# Reshaping a nanobody's interface with a viral replication protein

The target was a putative viral replication protein from Circoviridae sp., or possibly one domain of it, and the starting binder was a nanobody.

Target sequence: MSKQVIGRTFIGTLNNPTEHYPDITPAEYLEAWRTRAGAEYVTGQLEKGQEGTVHIQFFVQWKKPTKKAITALKKHCKHAHFELVKVNNGADDYCNKEDTRVEGPWEYGLKPARKNLKGDTRRRNE

Starting nanobody: QVQLVETGGGLVQPGGSLRLSCTASGFTLGDHFTTWYRQAPGKQRELVAVIPPFSNDANYTDSVRGRFTISRDNTKNMVYLQMNSLKPEDTAVYYCNVFSNDSWGQGTQVTVSS

Predicted structure:
Amino acid sequence: MSKQVIGRTFIGTLNNPTEHYPDITPAEYLEAWRTRAGAEYVTGQLEKGQEGTVHIQFFVQWKKPTKKAITALKKHCKHAHFELVKVNNGADDYCNKEDTRVEGPWEYGLKPARKNLKGDTRRRNE
Amino acid sequence: QVQLVETGGGLVQPGGSLRLSCTASGFTLGDHFTTWYRQAPGKQRELVAVIPPFSNDANYTDSVRGRFTISRDNTKNMVYLQMNSLKPEDTAVYYCNVFSNDSWGQGTQVTVSS
Repeated sequence: MSKQVIGRTFIGTLNNPTEHYPDITPAEYLEAWRTRAGAEYVTGQLEKGQEGTVHIQFFVQWKKPTKKAITALKKHCKHAHFELVKVNNGADDYCNKEDTRVEGPWEYGLKPARKNLKGDTRRRNE
Repeated sequence: QVQLVETGGGLVQPGGSLRLSCTASGFTLGDHFTTWYRQAPGKQRELVAVIPPFSNDANYTDSVRGRFTISRDNTKNMVYLQMNSLKPEDTAVYYCNVFSNDSWGQGTQVTVSS
């Protein structure tokens, strides 16, 4: 039953980022997912929730056909928690929510097209 | 296989309250970002509320902030949406889910009408 969670799209949470990475900014942390971990796209921000914990909330995606196991993501950042995103129904927007934002948002790379919930003829500009 | 079931919808007057429940089989809700979405007729499904795993630092879309509260009870493997000060614009089918699941339940209808 315990199958390895693999996919190309994840939501991640890094609690207490300055405790773990005192010498880099949240923007630099996010960009490293693209520049060092090979993600196609990352977006996120520094947040403070109702319980007062400061965290980086982020959305990260790799280009097809690349798939990553959570264990591979943990090799880049062992302190973050990850959840697979199977269909993006707003996970990226959640990572840019304004009401808990301390700093950001930051966005790096090529933002993927989101599948329409109601379906329509998709335009192409290729 | 993950299954999520929404209950607690109904017909209420403007200003009224409802509490929706989300139950799951086959996994533990407390380990996931648990979400509430809603879909009004002719509109796209929208994210309403999210509660992250391992904390109660919930977040809400602007139109419901201060009126709706998402919460969890890990001893019952349940997540709730308390909806207060309901408005006609809150009329929709409400769904719960987790980001790692790509299937939707039947949802629960909320109708706010005088």

All structures and changes in binding came from computer prediction, and none were tested at the bench. Residues are numbered sequentially along each chain, without an antibody numbering scheme.

The nanobody used all three binding loops. In CDR1, H32 and F33 met target E83, with F33 also reaching target I11 and Y94. CDR3 ran alongside target E83 to K86, making backbone hydrogen bonds through F99 and S100. In CDR2, V50 and N59 lay against target Y94, and D57 near target G49 and E51. From the framework, Y37 touched target N89 and R65 formed a salt bridge with target D99.

Each mutant carried one substitution in the current lead, the best design up to that point. Substituted residues always belong to the nanobody.

## The CDR3 and CDR2 surfaces

The first mutant was F99L, in CDR3. The phenylalanine rested against target I11 and A91, while its backbone hydrogen-bonded to target E83 and K86. For binding to the target, F99L was predicted to be harmful. Leucine kept the bond to K86 and touched target V85, but lost I11, A91 and E83, and the neighbouring S100 loosened against E83 too. The larger, flat ring probably filled this hydrophobic patch better.

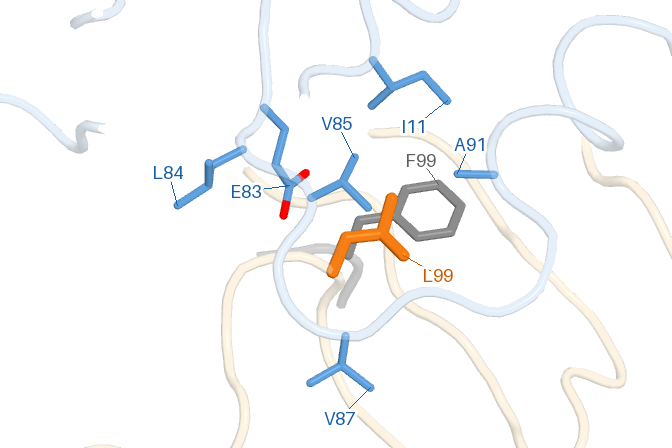
F99L near target I11, E83, V85 and A91, with the old side chain gray, the new one orange and target residues blue. Here and below, any dashes link polar atoms that lie close in one sampled model; the text goes by what most predictions agree on, which may be fewer bonds.

In CDR2, P52L replaced a proline that only grazed target Y94. The model estimated that it greatly diminished binding. Leucine brushed target H55, Q57 and Y94 without settling against any of them. A branched hydrocarbon may have been a poor match for these polar groups.

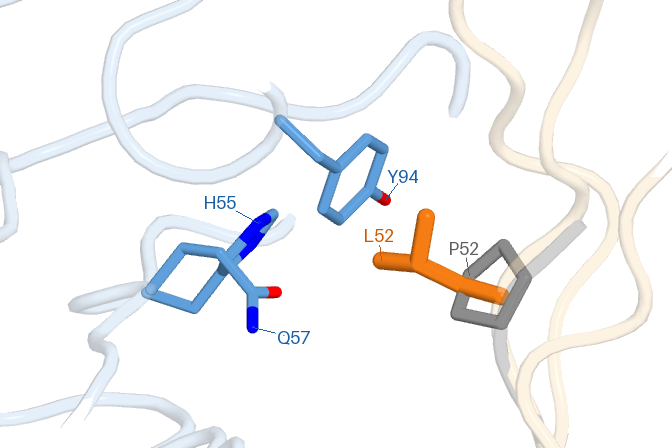
P52L beside target H55, Q57 and Y94.

D57L removed a CDR2 aspartate that touched target G49 and hydrogen-bonded to the backbone of target E51, close to that residue's own negative charge. The predicted effect on binding was a loss. Of these contacts, leucine retained only G49. Relief from charge repulsion apparently did not compensate for giving up a polar side chain.

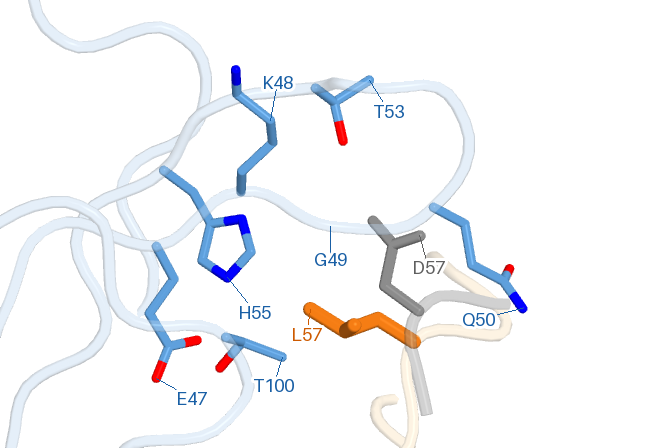
D57L among target E47, G49, Q50 and H55.

N101S shortened a CDR3 residue that had no consistent contact with the target. This mutant was expected to bind more strongly, and it became the current lead. Serine made only glancing contact with target K86, too little to explain the gain.

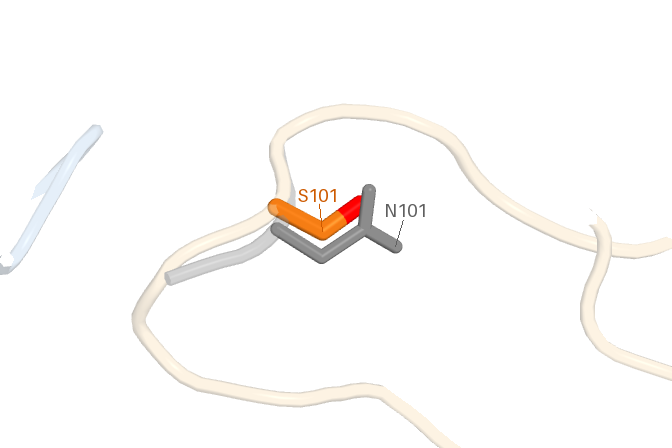
N101S, with no target residue close enough to be drawn.

N59F put an aromatic ring in place of a CDR2 asparagine lying against target Y94 and K97. Compared with the current lead, the mutant showed no change in predicted affinity and was not kept. Phenylalanine touched the same residues, suggesting that the site had room for a ring but no particular need of one.

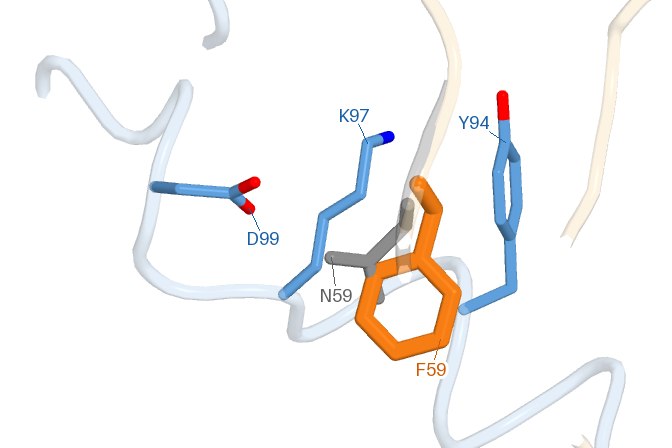
N59F beside target Y94, K97 and D99.

D57N exchanged aspartate for its neutral amide. In the current lead, D57 touched target G49, sat near the like charge of target E47, formed a salt bridge with target K97 and bonded through its backbone to target Y94. The substitution was computed to be inconsequential, so aspartate stayed. Asparagine gave up K97 and Y94 but touched target G49 and E51 and hydrogen-bonded to the backbone of target Q50. Considered alongside leucine, it suggested that polarity mattered more here than charge.

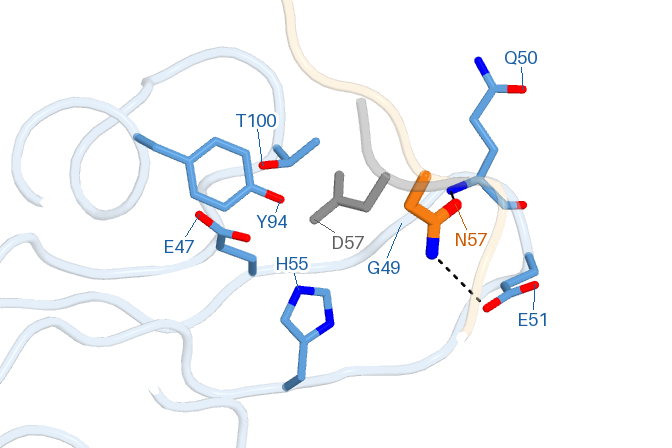
D57N near target E47, G49, Q50, E51 and Y94.

F99D introduced a charge where the CDR3 ring met target I11, V85 and A91 and the backbone paired with target K86. The model estimated that binding fell sharply. It could not place this mutant reliably, so no new contacts could be read. A carboxylate is costly to bury among nonpolar side chains, and aspartate, like leucine, probably could not replace the ring's surface.

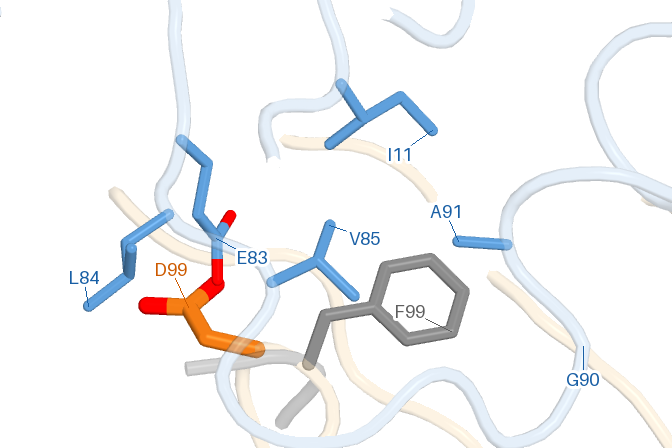
F99D laid onto the earlier design's pose, near target I11, V85 and A91.

## CDR2 by target Q57 and H55, and CDR3 by K86

P52N placed an amide at the CDR2 proline, which in this lead leaned against target Y94. The computed verdict was a gain in binding, and the mutant became the current lead. Asparagine hydrogen-bonded to target T13 and Q57. Further along the loop, F54 gained contact with T13 and a backbone bond to target N15, while S55 settled against target H55. The amide seemed to supply the polar partner that proline and leucine could not, seating its neighbours as well.

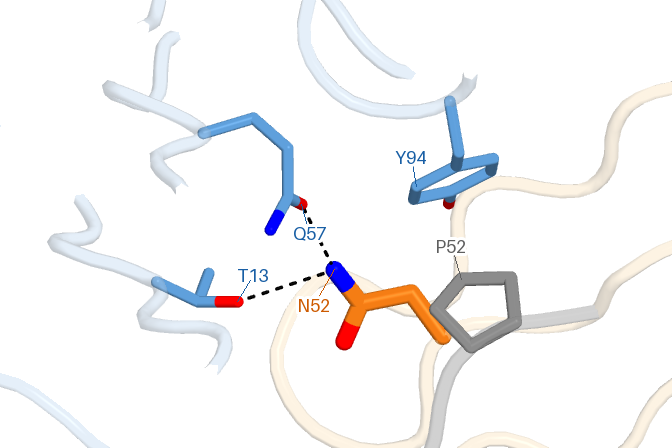
P52N with target T13, Q57 and Y94.

S101R put a long, positive side chain where the CDR3 serine skimmed target K86. Its binding was expected to be on par with the current lead, and serine was retained. Arginine also only skimmed K86. Since such different residues fared alike, the earlier gain may have owed more to removing asparagine than to adding serine.

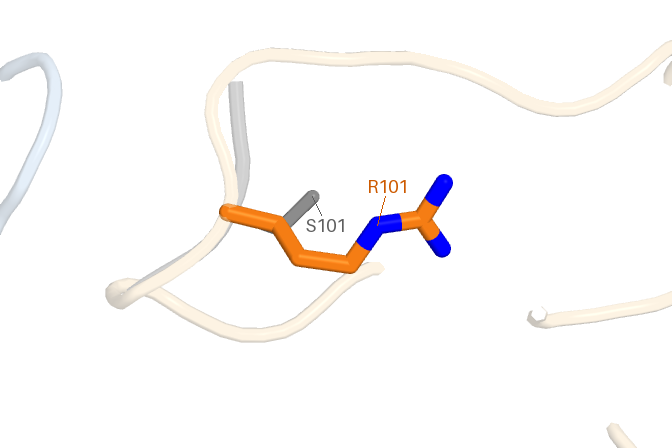
S101R, with no target residue near enough to be shown.

S55Y enlarged the CDR2 serine resting against target H55. Relative to the current lead, the mutant lost predicted affinity. Tyrosine still touched H55, but binder N52 lost its hydrogen bond to target T13, and F54 its backbone bond to target N15. The extra bulk probably nudged the loop out of position.

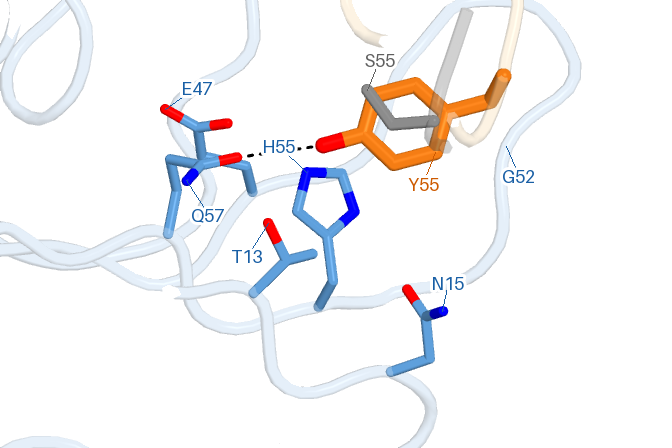
S55Y near target T13, N15, H55 and Q57, with the old binder laid onto the new pose.

## CDR1 and CDR3 around target E83

F33D replaced the CDR1 ring that contacted target I11, Q57, E83 and Y94 and whose backbone bonded to E83. It was predicted to be very harmful to binding. Aspartate kept the backbone bond, but lost the ring's contacts and set a negative charge beside E83. Binder F99 and S100 also lost their backbone bonds to E83. Lost packing and charge repulsion probably both contributed, outweighing some new hydrogen bonds from CDR2 and its flank.

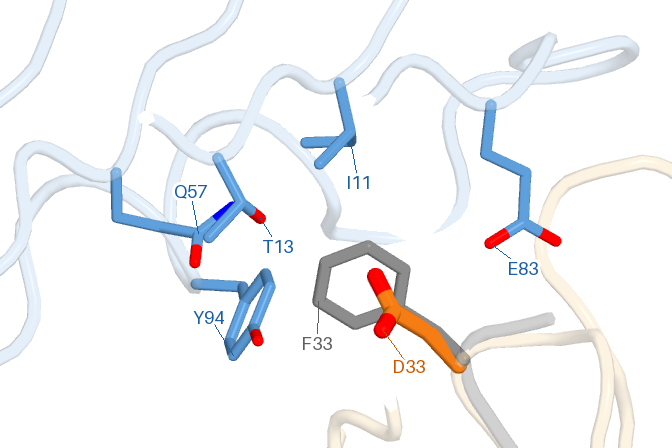
F33D among target I11, Q57, E83 and Y94.

D31E lengthened a CDR1 acid that made only slight contact with target E83. The model estimated that binding did not change, and the lead stood. Glutamate remained just as peripheral. The salt bridge between binder D102 and target K86 disappeared, suggesting that it contributed little.

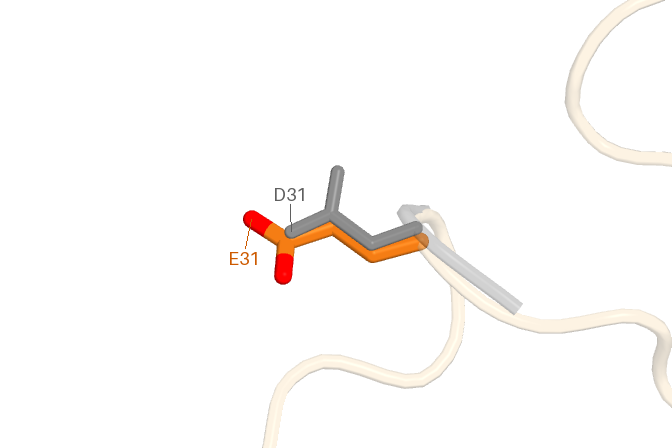
D31E, with no target residue close enough to appear.

S100Y altered a CDR3 serine that lay against target E83 and L84, hydrogen-bonding to both through its backbone and to E83 through its hydroxyl. The binding prediction was no change, so serine stayed. Tyrosine preserved the backbone bonds and lost the hydroxyl bond, while adding contacts with target V5 and K86. The salt bridge from binder D102 again dropped out. The added surface may have balanced these losses.

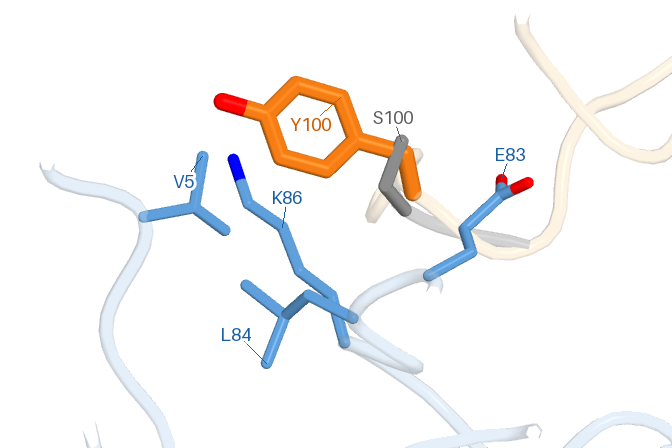
S100Y alongside target V5, E83, L84 and K86.

## The CDR2 loop and the flanks of target E83

S55D put a negative charge on the CDR2 position that touched target H55. This mutant was expected to bind far more weakly than the current lead. The nanobody shifted, leaving aspartate in faint contact with target E51 and T53. Binder N52 lost its bonds to target T13 and Q57, and F54 its bond to target N15. Nearby target acids may have repelled the new charge. Together with tyrosine, this pointed to a site suited to a small, neutral residue.

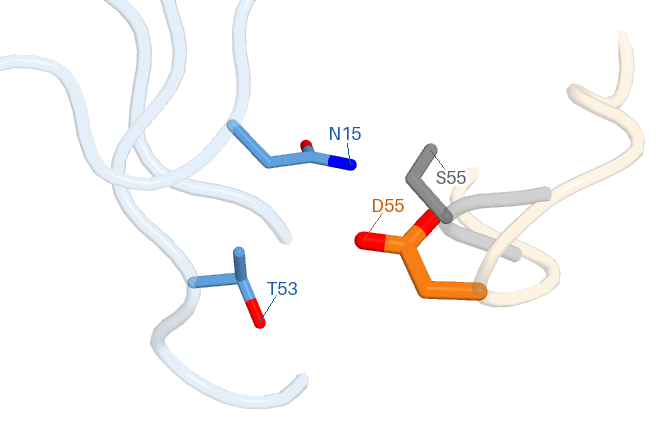
S55D near target N15 and T53, with the old binder laid onto the new pose.

N52V exchanged the CDR2 amide that bonded to target T13 and Q57 for a hydrocarbon of similar size. Against the current lead, the mutant showed a large loss of modelled affinity. Valine merely brushed target Y94, and the contacts that F54 and S55 had gained with P52N vanished. As with leucine, the likely problem was a side chain unable to hydrogen-bond.

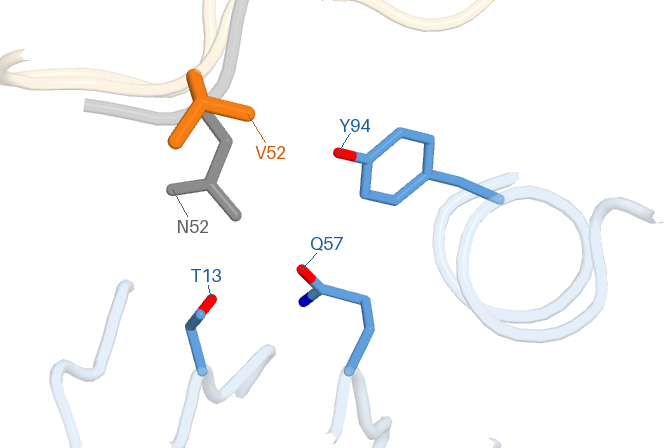
N52V next to target T13, Q57 and Y94.

F54W expanded the CDR2 ring that lay against target T13 and H81, with its backbone bonded to target N15. It was predicted to be beneficial for binding, and the mutant became the current lead. Tryptophan kept those contacts and added a hydrogen bond to H81. Binder D57 also gained hydrogen bonds to target Y94 and T100. The indole probably helped by combining a broad aromatic face with a hydrogen-bond donor, which phenylalanine's ring lacks.

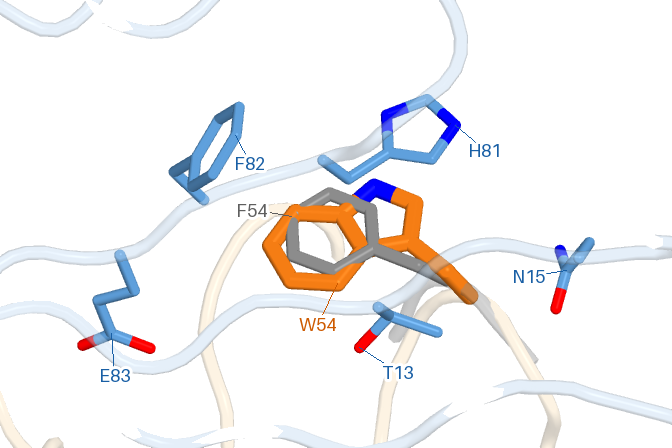
F54W against target T13, N15 and H81.

F33Y added a hydroxyl to the CDR1 ring nestled among target I11, Q57, E83 and Y94. The model estimated that binding was unchanged, and phenylalanine was retained. Tyrosine preserved the ring's contacts and hydrogen-bonded to target T13, Q57 and the backbone of G12. Those bonds may only have repaid the cost of stripping water from the hydroxyl. Given the aspartate result, the ring itself appeared to be what counted.

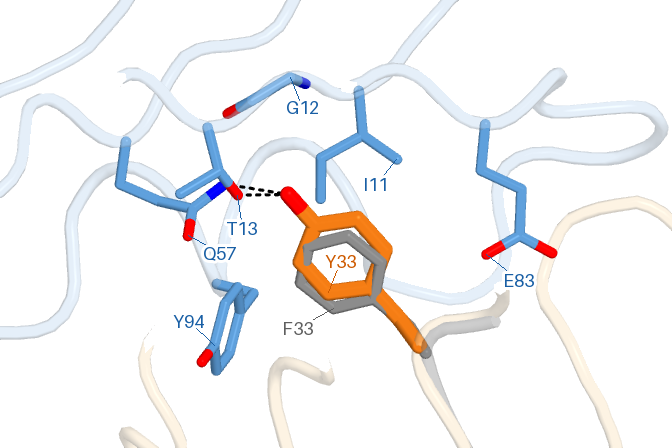
F33Y among target I11, G12, T13, Q57, E83 and Y94.

S100T added a methyl group to the CDR3 serine that hydrogen-bonded to target E83 and L84. The computed result was a loss of binding, and serine was kept. Threonine maintained the hydrogen bonds but no longer fitted closely against either residue. Further away, binder W54 lost its bond to target H81, and D57 its links to target Y94 and K97. Because the much larger tyrosine was tolerated, branching next to the backbone was a likelier cause than size.

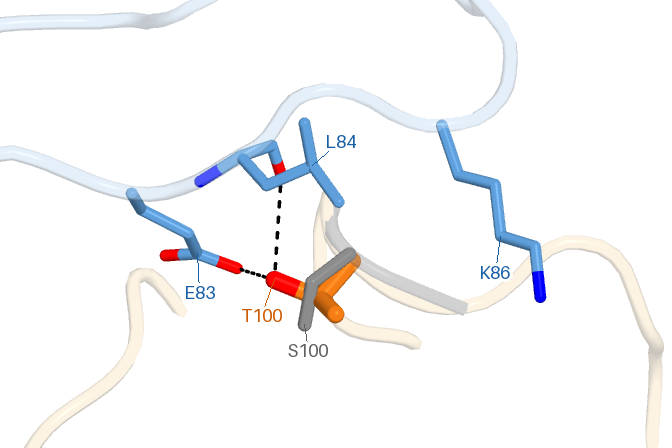
S100T beside target E83, L84 and K86.

## What this target wants

The best design overall carried N101S, P52N and F54W. It was predicted to bind far better than the starting nanobody, with a confidently modelled interface.

Final nanobody: QVQLVETGGGLVQPGGSLRLSCTASGFTLGDHFTTWYRQAPGKQRELVAVINPWSNDANYTDSVRGRFTISRDNTKNMVYLQMNSLKPEDTAVYYCNVFSSDSWGQGTQVTVSS

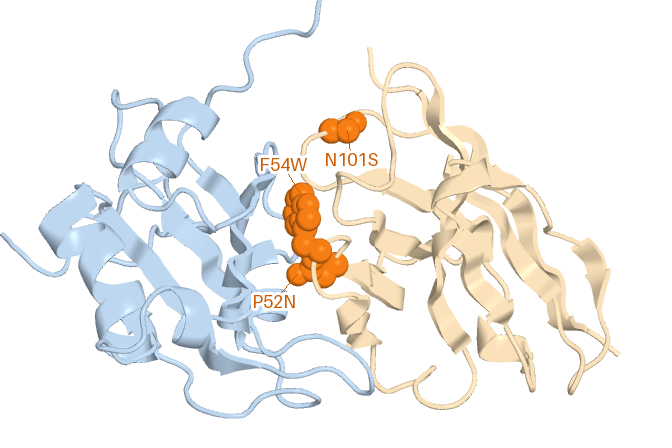
The final complex, with the target pale blue, the nanobody pale orange and the side chains that differ from the start as orange spheres.

The predictions favored aromatic rings on either side of target I11: phenylalanine or tyrosine at binder position 33, and phenylalanine at 99. These accompanied backbone hydrogen bonds to the target's E83 to K86 stretch, where binder position 100 accepted serine or tyrosine but not the branched threonine.

In CDR2, they favored asparagine at 52 to bond with target T13 and Q57, tryptophan at 54 against target H81, a small neutral serine at 55, and a polar residue at 57. Binder positions 31 and 59 tolerated the alternatives tried, and at 101 serine and arginine fared alike, with serine preferred to asparagine for reasons the contacts did not reveal.

The changes most strongly disfavored were aspartate at 33, 55 or 99 and aliphatic leucine or valine at 52. Extra contacts alone did not ensure better predicted binding, and substitutions that disturbed the CDR2 hydrogen bonds to target T13, N15 and Q57 consistently fared worse.